# Minibinder designs against a VanZ-like domain-containing protein

The target is a VanZ-like domain-containing protein from Sphingomonadaceae, and the sequence used here may be one domain of it. Its site is a largely helical, hydrophobic surface, with charged residues at the margins and in a lysine-rich loop.

Target sequence: MEFVHQYERAITWIVAQCPAPDKFAHTYAGLTIWLLTAILLKKKLSSNWPLAVVVLAELGNEYIDRLAHGSWSWHDTIGDVIATLFWPFVISFAMRLRPAIRG

Starting binder, 83 residues in three helices: SFFALIALLGRRKKEFMAAEHDPKRRAELKAEMIAIATEFTDINISLTDTAAEEGGESPEDTELTKSFIRLTFKMFEKFLANN

All structures and binding effects described here come from computation, and none has been measured. Each design is made from the baseline, meaning the best design so far, and is compared with it. The starting binder is the first baseline, and edits always refer to binder residues.

1. G55->L changes the end of helix 2, where glycine only grazes target K42, K43 and K44, and F79->V shrinks a helix 3 residue resting on target P21 and F24. The pair is predicted to strengthen binding and becomes the baseline. L55 lies against target A38, I39, K42 and K43, while V79 keeps both of the old ring's partners. Binder E54 trades its contact with target I39 for a salt bridge to K42. Leucine plausibly covers surface that glycine leaves bare, though neither edit is tested alone.

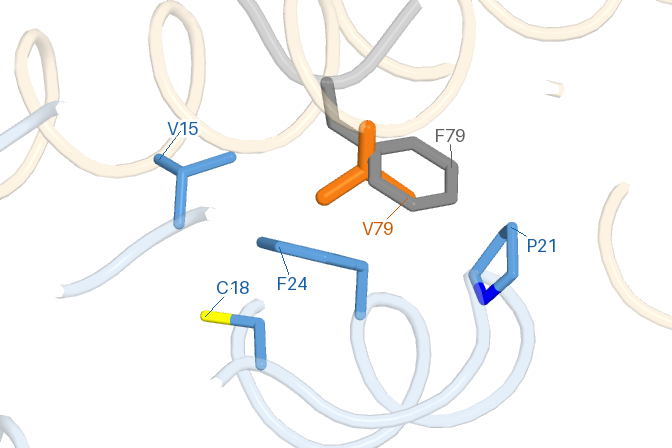
F79->V beside target V15, C18, P21 and F24, with the old side chain in gray, the new one in orange and target residues in blue. Here and below, any dashes link polar atoms that lie close in one sampled model; a bond that most other predictions lack is treated as absent in the text.

2. A37->L enlarges a helix 2 residue touching target Y28, and F76->M replaces a helix 3 ring touching target F24. Predicted binding is about the same, so the baseline stays. Both new side chains reach target F24 and Y28, and M76 also meets T27. Binder T72 and M75 lose contacts with the same aromatic patch, so the packing may be redistributed with little net gain.

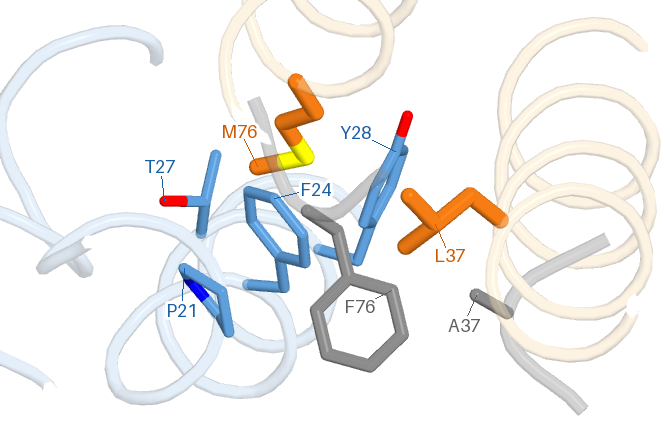
F76->M and A37->L with target P21, F24, T27 and Y28.

3. F68->A removes a helix 3 ring that lies against target W87, V90 and I91. This design outperforms the baseline in silico, and the edit is carried forward. Alanine still touches target W87 and I91, and binder L64 shifts from target A94 to I91. A small side chain may let helix 3 settle more comfortably against the bulky tryptophan and its neighbors.

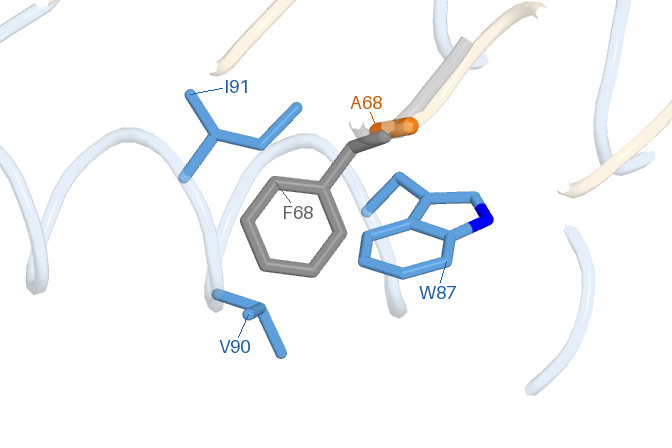
F68->A with target W87, V90 and I91.

4. F73->R puts a charge on helix 3, where phenylalanine makes only glancing contact with target Y28. The design is expected to bind about as well as the baseline and is not kept. Arginine is just as marginal to Y28, and binder F76 picks up target P21. Side chain 73 probably contributes too little to the interface for this swap to matter.

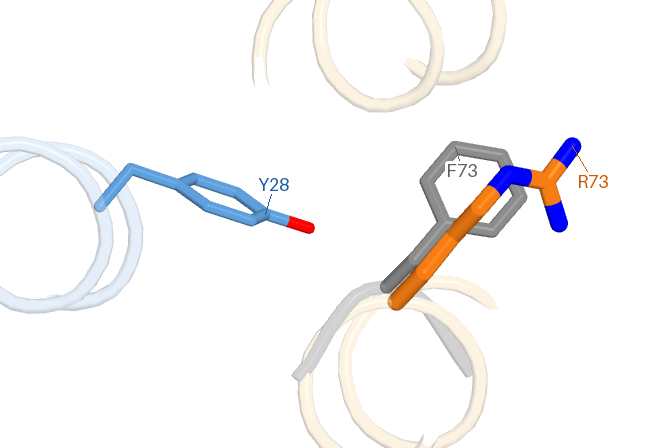
F73->R near target Y28.

5. F76->L exchanges the helix 3 ring on target F24 for a branched aliphatic side chain. Computed binding hardly moves, and the baseline stands. Leucine keeps the F24 contact, while binder K13 and M33 gain contacts with target P21. The result suggests that hydrophobic contact at position 76 does not have to be aromatic.

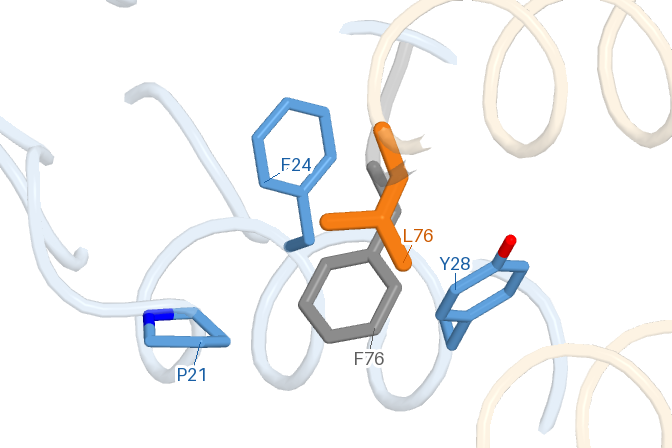
F76->L with target P21, F24 and Y28.

6. L9->A trims a helix 1 residue touching target A25. D61->G removes a helix 3 side chain that contacts target M95 and forms a salt bridge with R98. Together they leave predicted binding essentially unchanged, and neither is retained. A9 has no consistent partner, but G61 forms a backbone-to-backbone hydrogen bond with target I101. Binder T41 gains a hydrogen bond to target Y28, and binder M33 and N44 meet target P21 and L31, respectively. These additions may offset the losses.

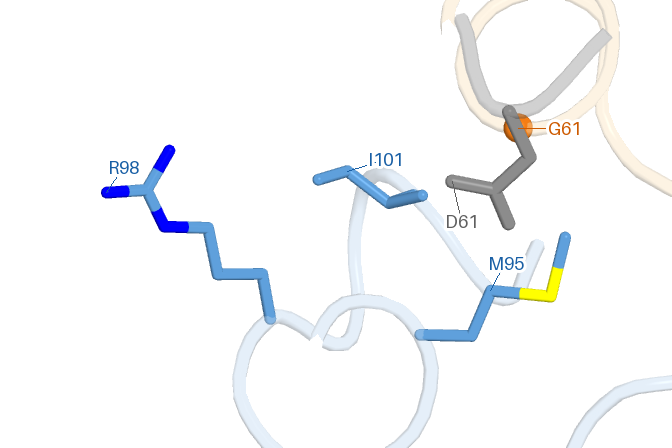
D61->G with target M95, R98 and I101.

7. I43->L alters a helix 2 residue with no lasting target contact, and V79->W enlarges the helix 3 residue on target P21 and F24. The design performs on a par with the baseline in silico and is set aside. L43 only brushes target T32. W79 has the same partners as valine, while binder T72 loses target F24, so the extra bulk appears to add little useful contact.

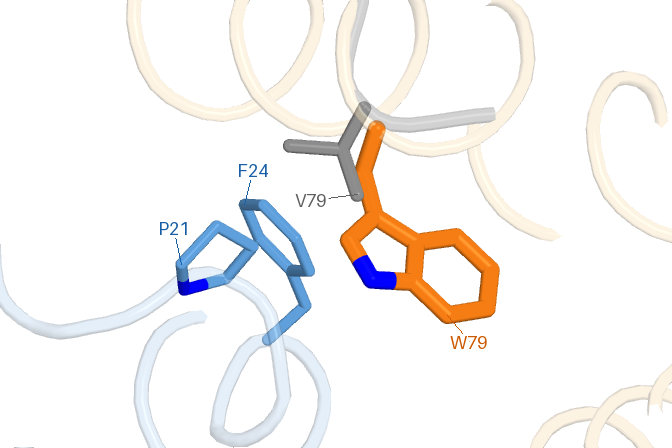
V79->W with target P21 and F24, the old binder superimposed on the new pose.

8. A37->V adds two methyl groups to the helix 2 residue facing target Y28. No clear change in binding is predicted, and alanine stays. Valine still touches Y28, which gains hydrogen bonds from binder T41 and the backbone of binder F73. Binder N44 also reaches target L31. The contacts do not explain why these additions bring no advantage.

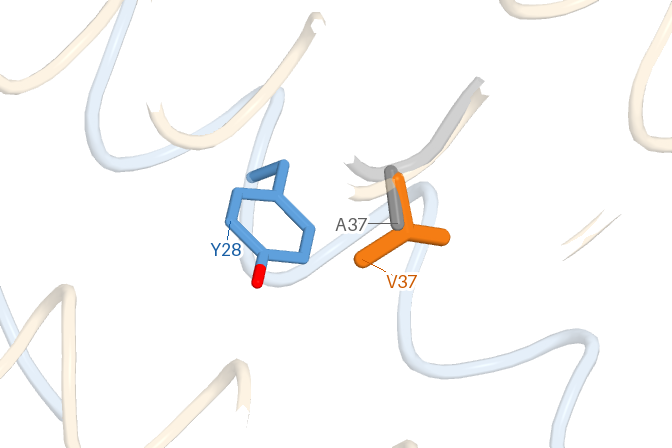
A37->V against target Y28.

9. I6->S makes a helix 1 residue small and polar. In this baseline, the isoleucine only skims target A29. Modelled binding stays level, so the edit is dropped. Serine makes similarly faint contact with target A25, and there is probably little packing to lose at this position in the current pose.

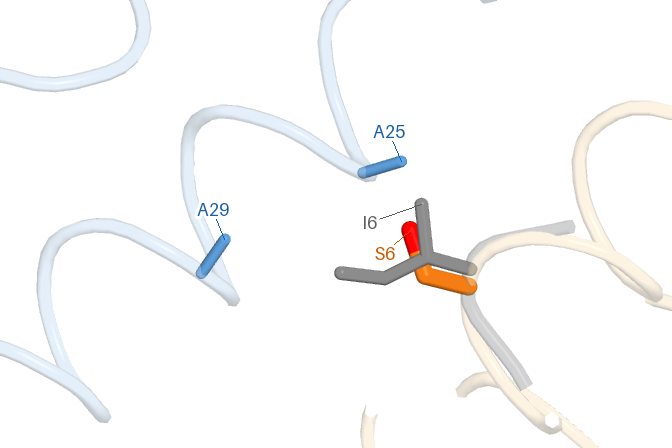
I6->S with target A25 and A29.

10. F2->H replaces a ring at the start of helix 1 that rests on target A29 and T32. E60->W replaces a helix 3 glutamate that forms a salt bridge with target R98. The design is expected to be neither a stronger nor a weaker binder, and the baseline holds. Histidine finds no stable contact, while tryptophan lies along target R98 and R102. Indole rings pair well with arginine, which may make up for the lost interactions.

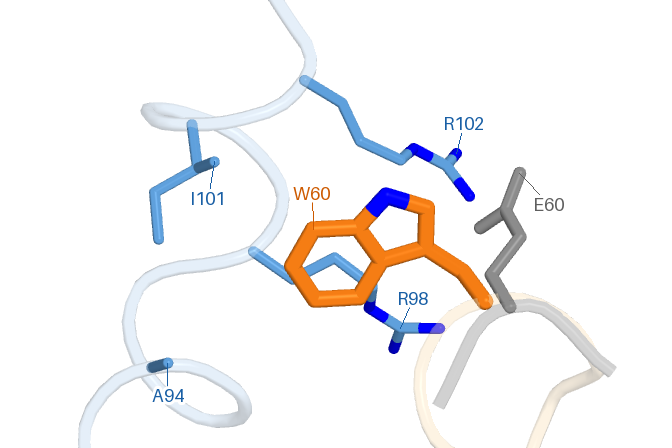
E60->W with target A94, R98, I101 and R102.

11. E60->D shortens that same helix 3 partner of target R98 while keeping its charge. The edit is about neutral in silico and is not carried forward. Aspartate has only fleeting contact with target R98 and R102, and the backbone of binder L55 gains a hydrogen bond to target K44. As in design 10, the salt bridge from position 60 seems dispensable.

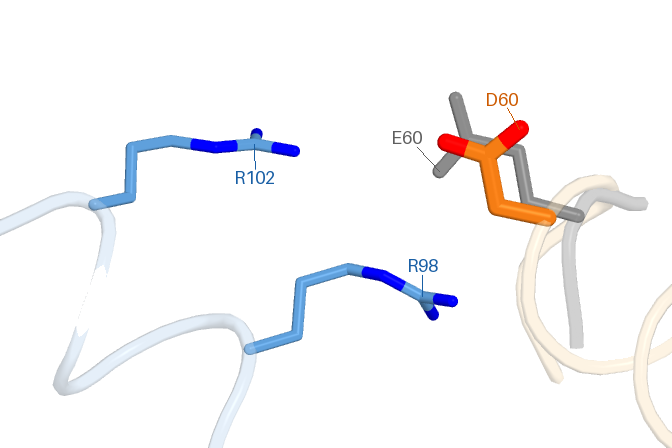
E60->D with target R98 and R102.

12. E57->R reverses a charge in the loop between helices 2 and 3, and A68->S adds a hydroxyl to the helix 3 residue on target W87 and I91. The glutamate lies against target K44 and L45, with a salt bridge to the lysine and a hydrogen bond to the leucine's backbone. This design is predicted to bind far worse and is discarded. It yields no reliable model of the complex, so new contacts cannot be assigned. Arginine is likely repelled by the target's lysine-rich loop, and serine may also suit its hydrophobic neighbors poorly.

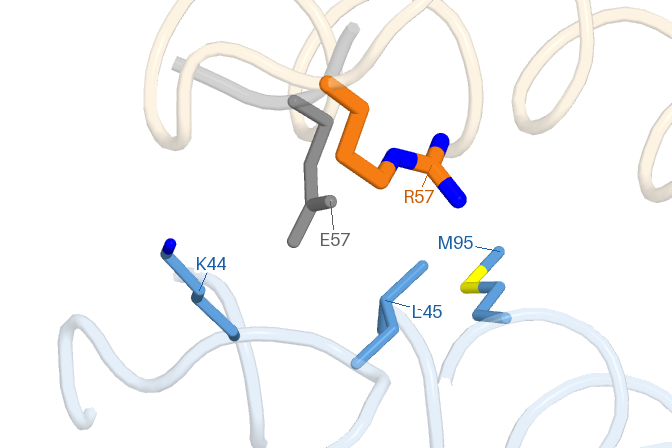
E57->R with target K44, L45 and M95.

13. T48->K changes a helix 2 residue in light contact with target L35, while E57->R replaces the loop glutamate that engages target K44 and L45. The design underperforms in silico by a wide margin, leaving the baseline in place. Its position on the target is too uncertain to describe. Both edits add positive charge, and arginine cannot accept a backbone hydrogen bond as glutamate does. The edit shared with design 12 makes loss of E57 the likeliest cause, although it is never isolated.

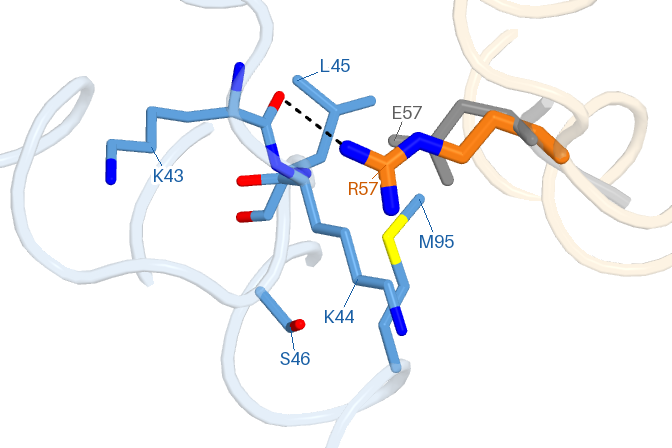
E57->R with target K43, K44, L45, S46 and M95.

14. F2->P and K13->G both change helix 1, where phenylalanine touches target A29 and T32 and lysine touches target D22. The result is expected to be a stronger binder and becomes the baseline. P2 and G13 only graze target T32 and D22, respectively. Elsewhere, binder I6 gains target A29, binder L9 gains target Y28, and binder K14 forms a salt bridge with target D22. Binder N44 loses its hydrogen bond to the backbone of target T32, and binder T72 loses target T27. Proline and glycine both alter backbone preferences, so the benefit may come from a repositioned helix 1.

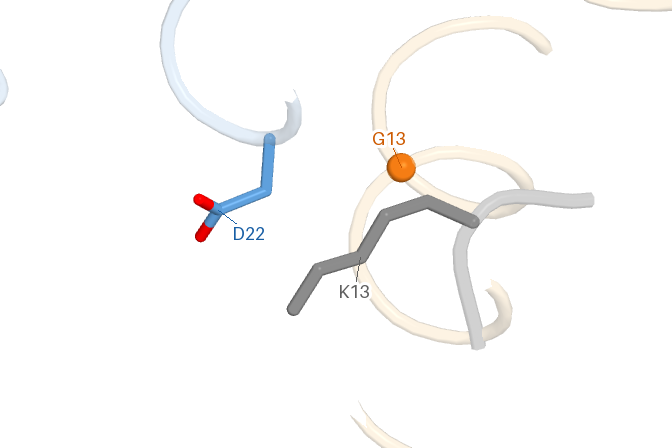
K13->G near target D22.

15. A37->L and F40->L change two helix 2 residues about a turn apart, both touching target Y28. This combination is predicted to bind better, and both edits are kept. L37 spans target F24 and Y28, while L40 stays on Y28. Binder P2 and F3 settle onto target T32, with F3 also reaching I33. Binder K14 loses its salt bridge, and binder L9 and L47 lose target Y28 and I39, respectively. Moving bulk from position 40 to 37 may fit the target's two rings more closely. A37->L brings no net gain in design 2, so any benefit from it may depend on its neighbors.

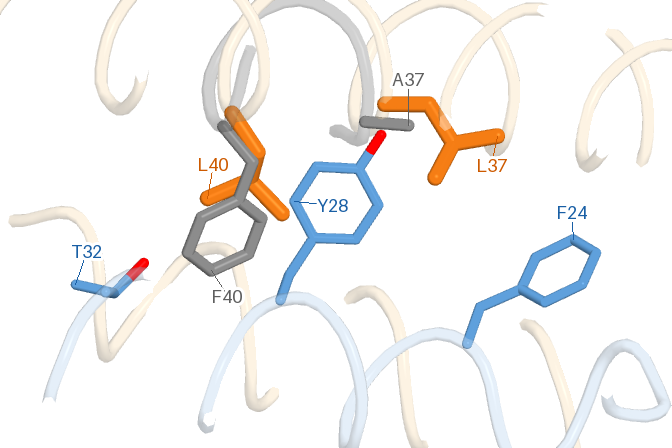
A37->L and F40->L with target F24, Y28 and T32.

16. F76->W enlarges a helix 3 ring that now contacts target P19, F24, T27 and Y28. N82->Y adds a ring near the end of that helix, where asparagine brushes target V15. The edits are predicted to weaken binding and are not adopted. W76 touches target P19, A20, P21, K23, F24 and T27 but no longer Y28, and Y82 lies on target I11 and V15. Binder L9, K78 and V79 lose target A25, V15 and F24, respectively. The larger rings may displace neighbors that already fit well, though either edit could be responsible.

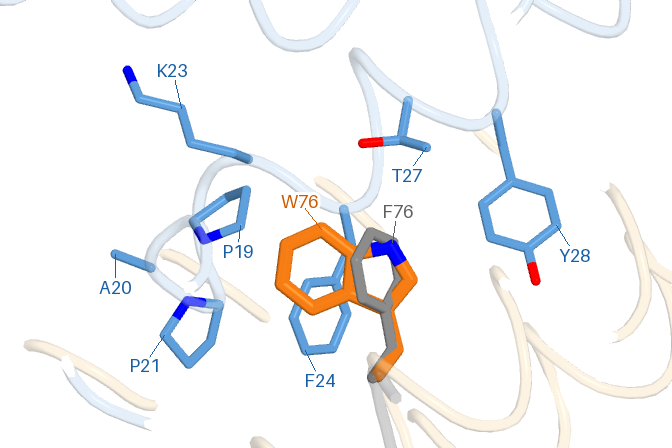
F76->W with target P19, A20, P21, K23, F24, T27 and Y28.

Design 15 is the best of the series. It is predicted to bind far better than the starting binder, and its interface is modelled with confidence. It carries F2->P, K13->G, A37->L, F40->L, G55->L, F68->A and F79->V.

Final sequence: SPFALIALLGRRGKEFMAAEHDPKRRAELKAEMIAILTELTDINISLTDTAAEELGESPEDTELTKSAIRLTFKMFEKVLANN

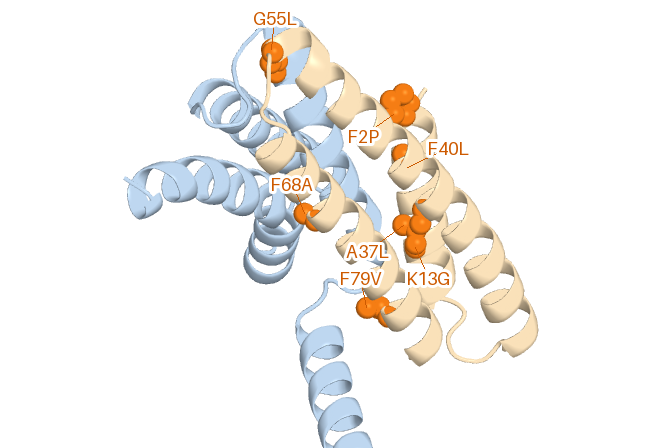
The whole final complex, with the target in pale blue, the binder in pale orange and side chains that differ from the start as orange spheres.

The predictions favor broad hydrophobic coverage of this target, largely by medium-sized side chains. Binder L37, L40, F76, V79 and L80 cover the patch around target P21, F24 and Y28, while binder F3, I6 and L9 follow the same target helix. Binder T41, N44 and T72 supply hydrogen bonds to target Y28, T32 and W87, respectively, though no edit tests them. Opposite target W87 and I91, alanine is favored over phenylalanine at binder position 68, the only gain traced to a single edit.

At the target's K42 to L45 loop, the predictions favor leucine at binder position 55 flanked by acidic residues, with binder E54 paired to target K42 and binder E57 engaging target K44 and the L45 backbone. Binder positions 60 and 73 appear tolerant, and position 76 accepts leucine in an earlier baseline. The predictions argue most strongly against designs that put arginine at position 57, and also against combining larger rings at positions 76 and 82.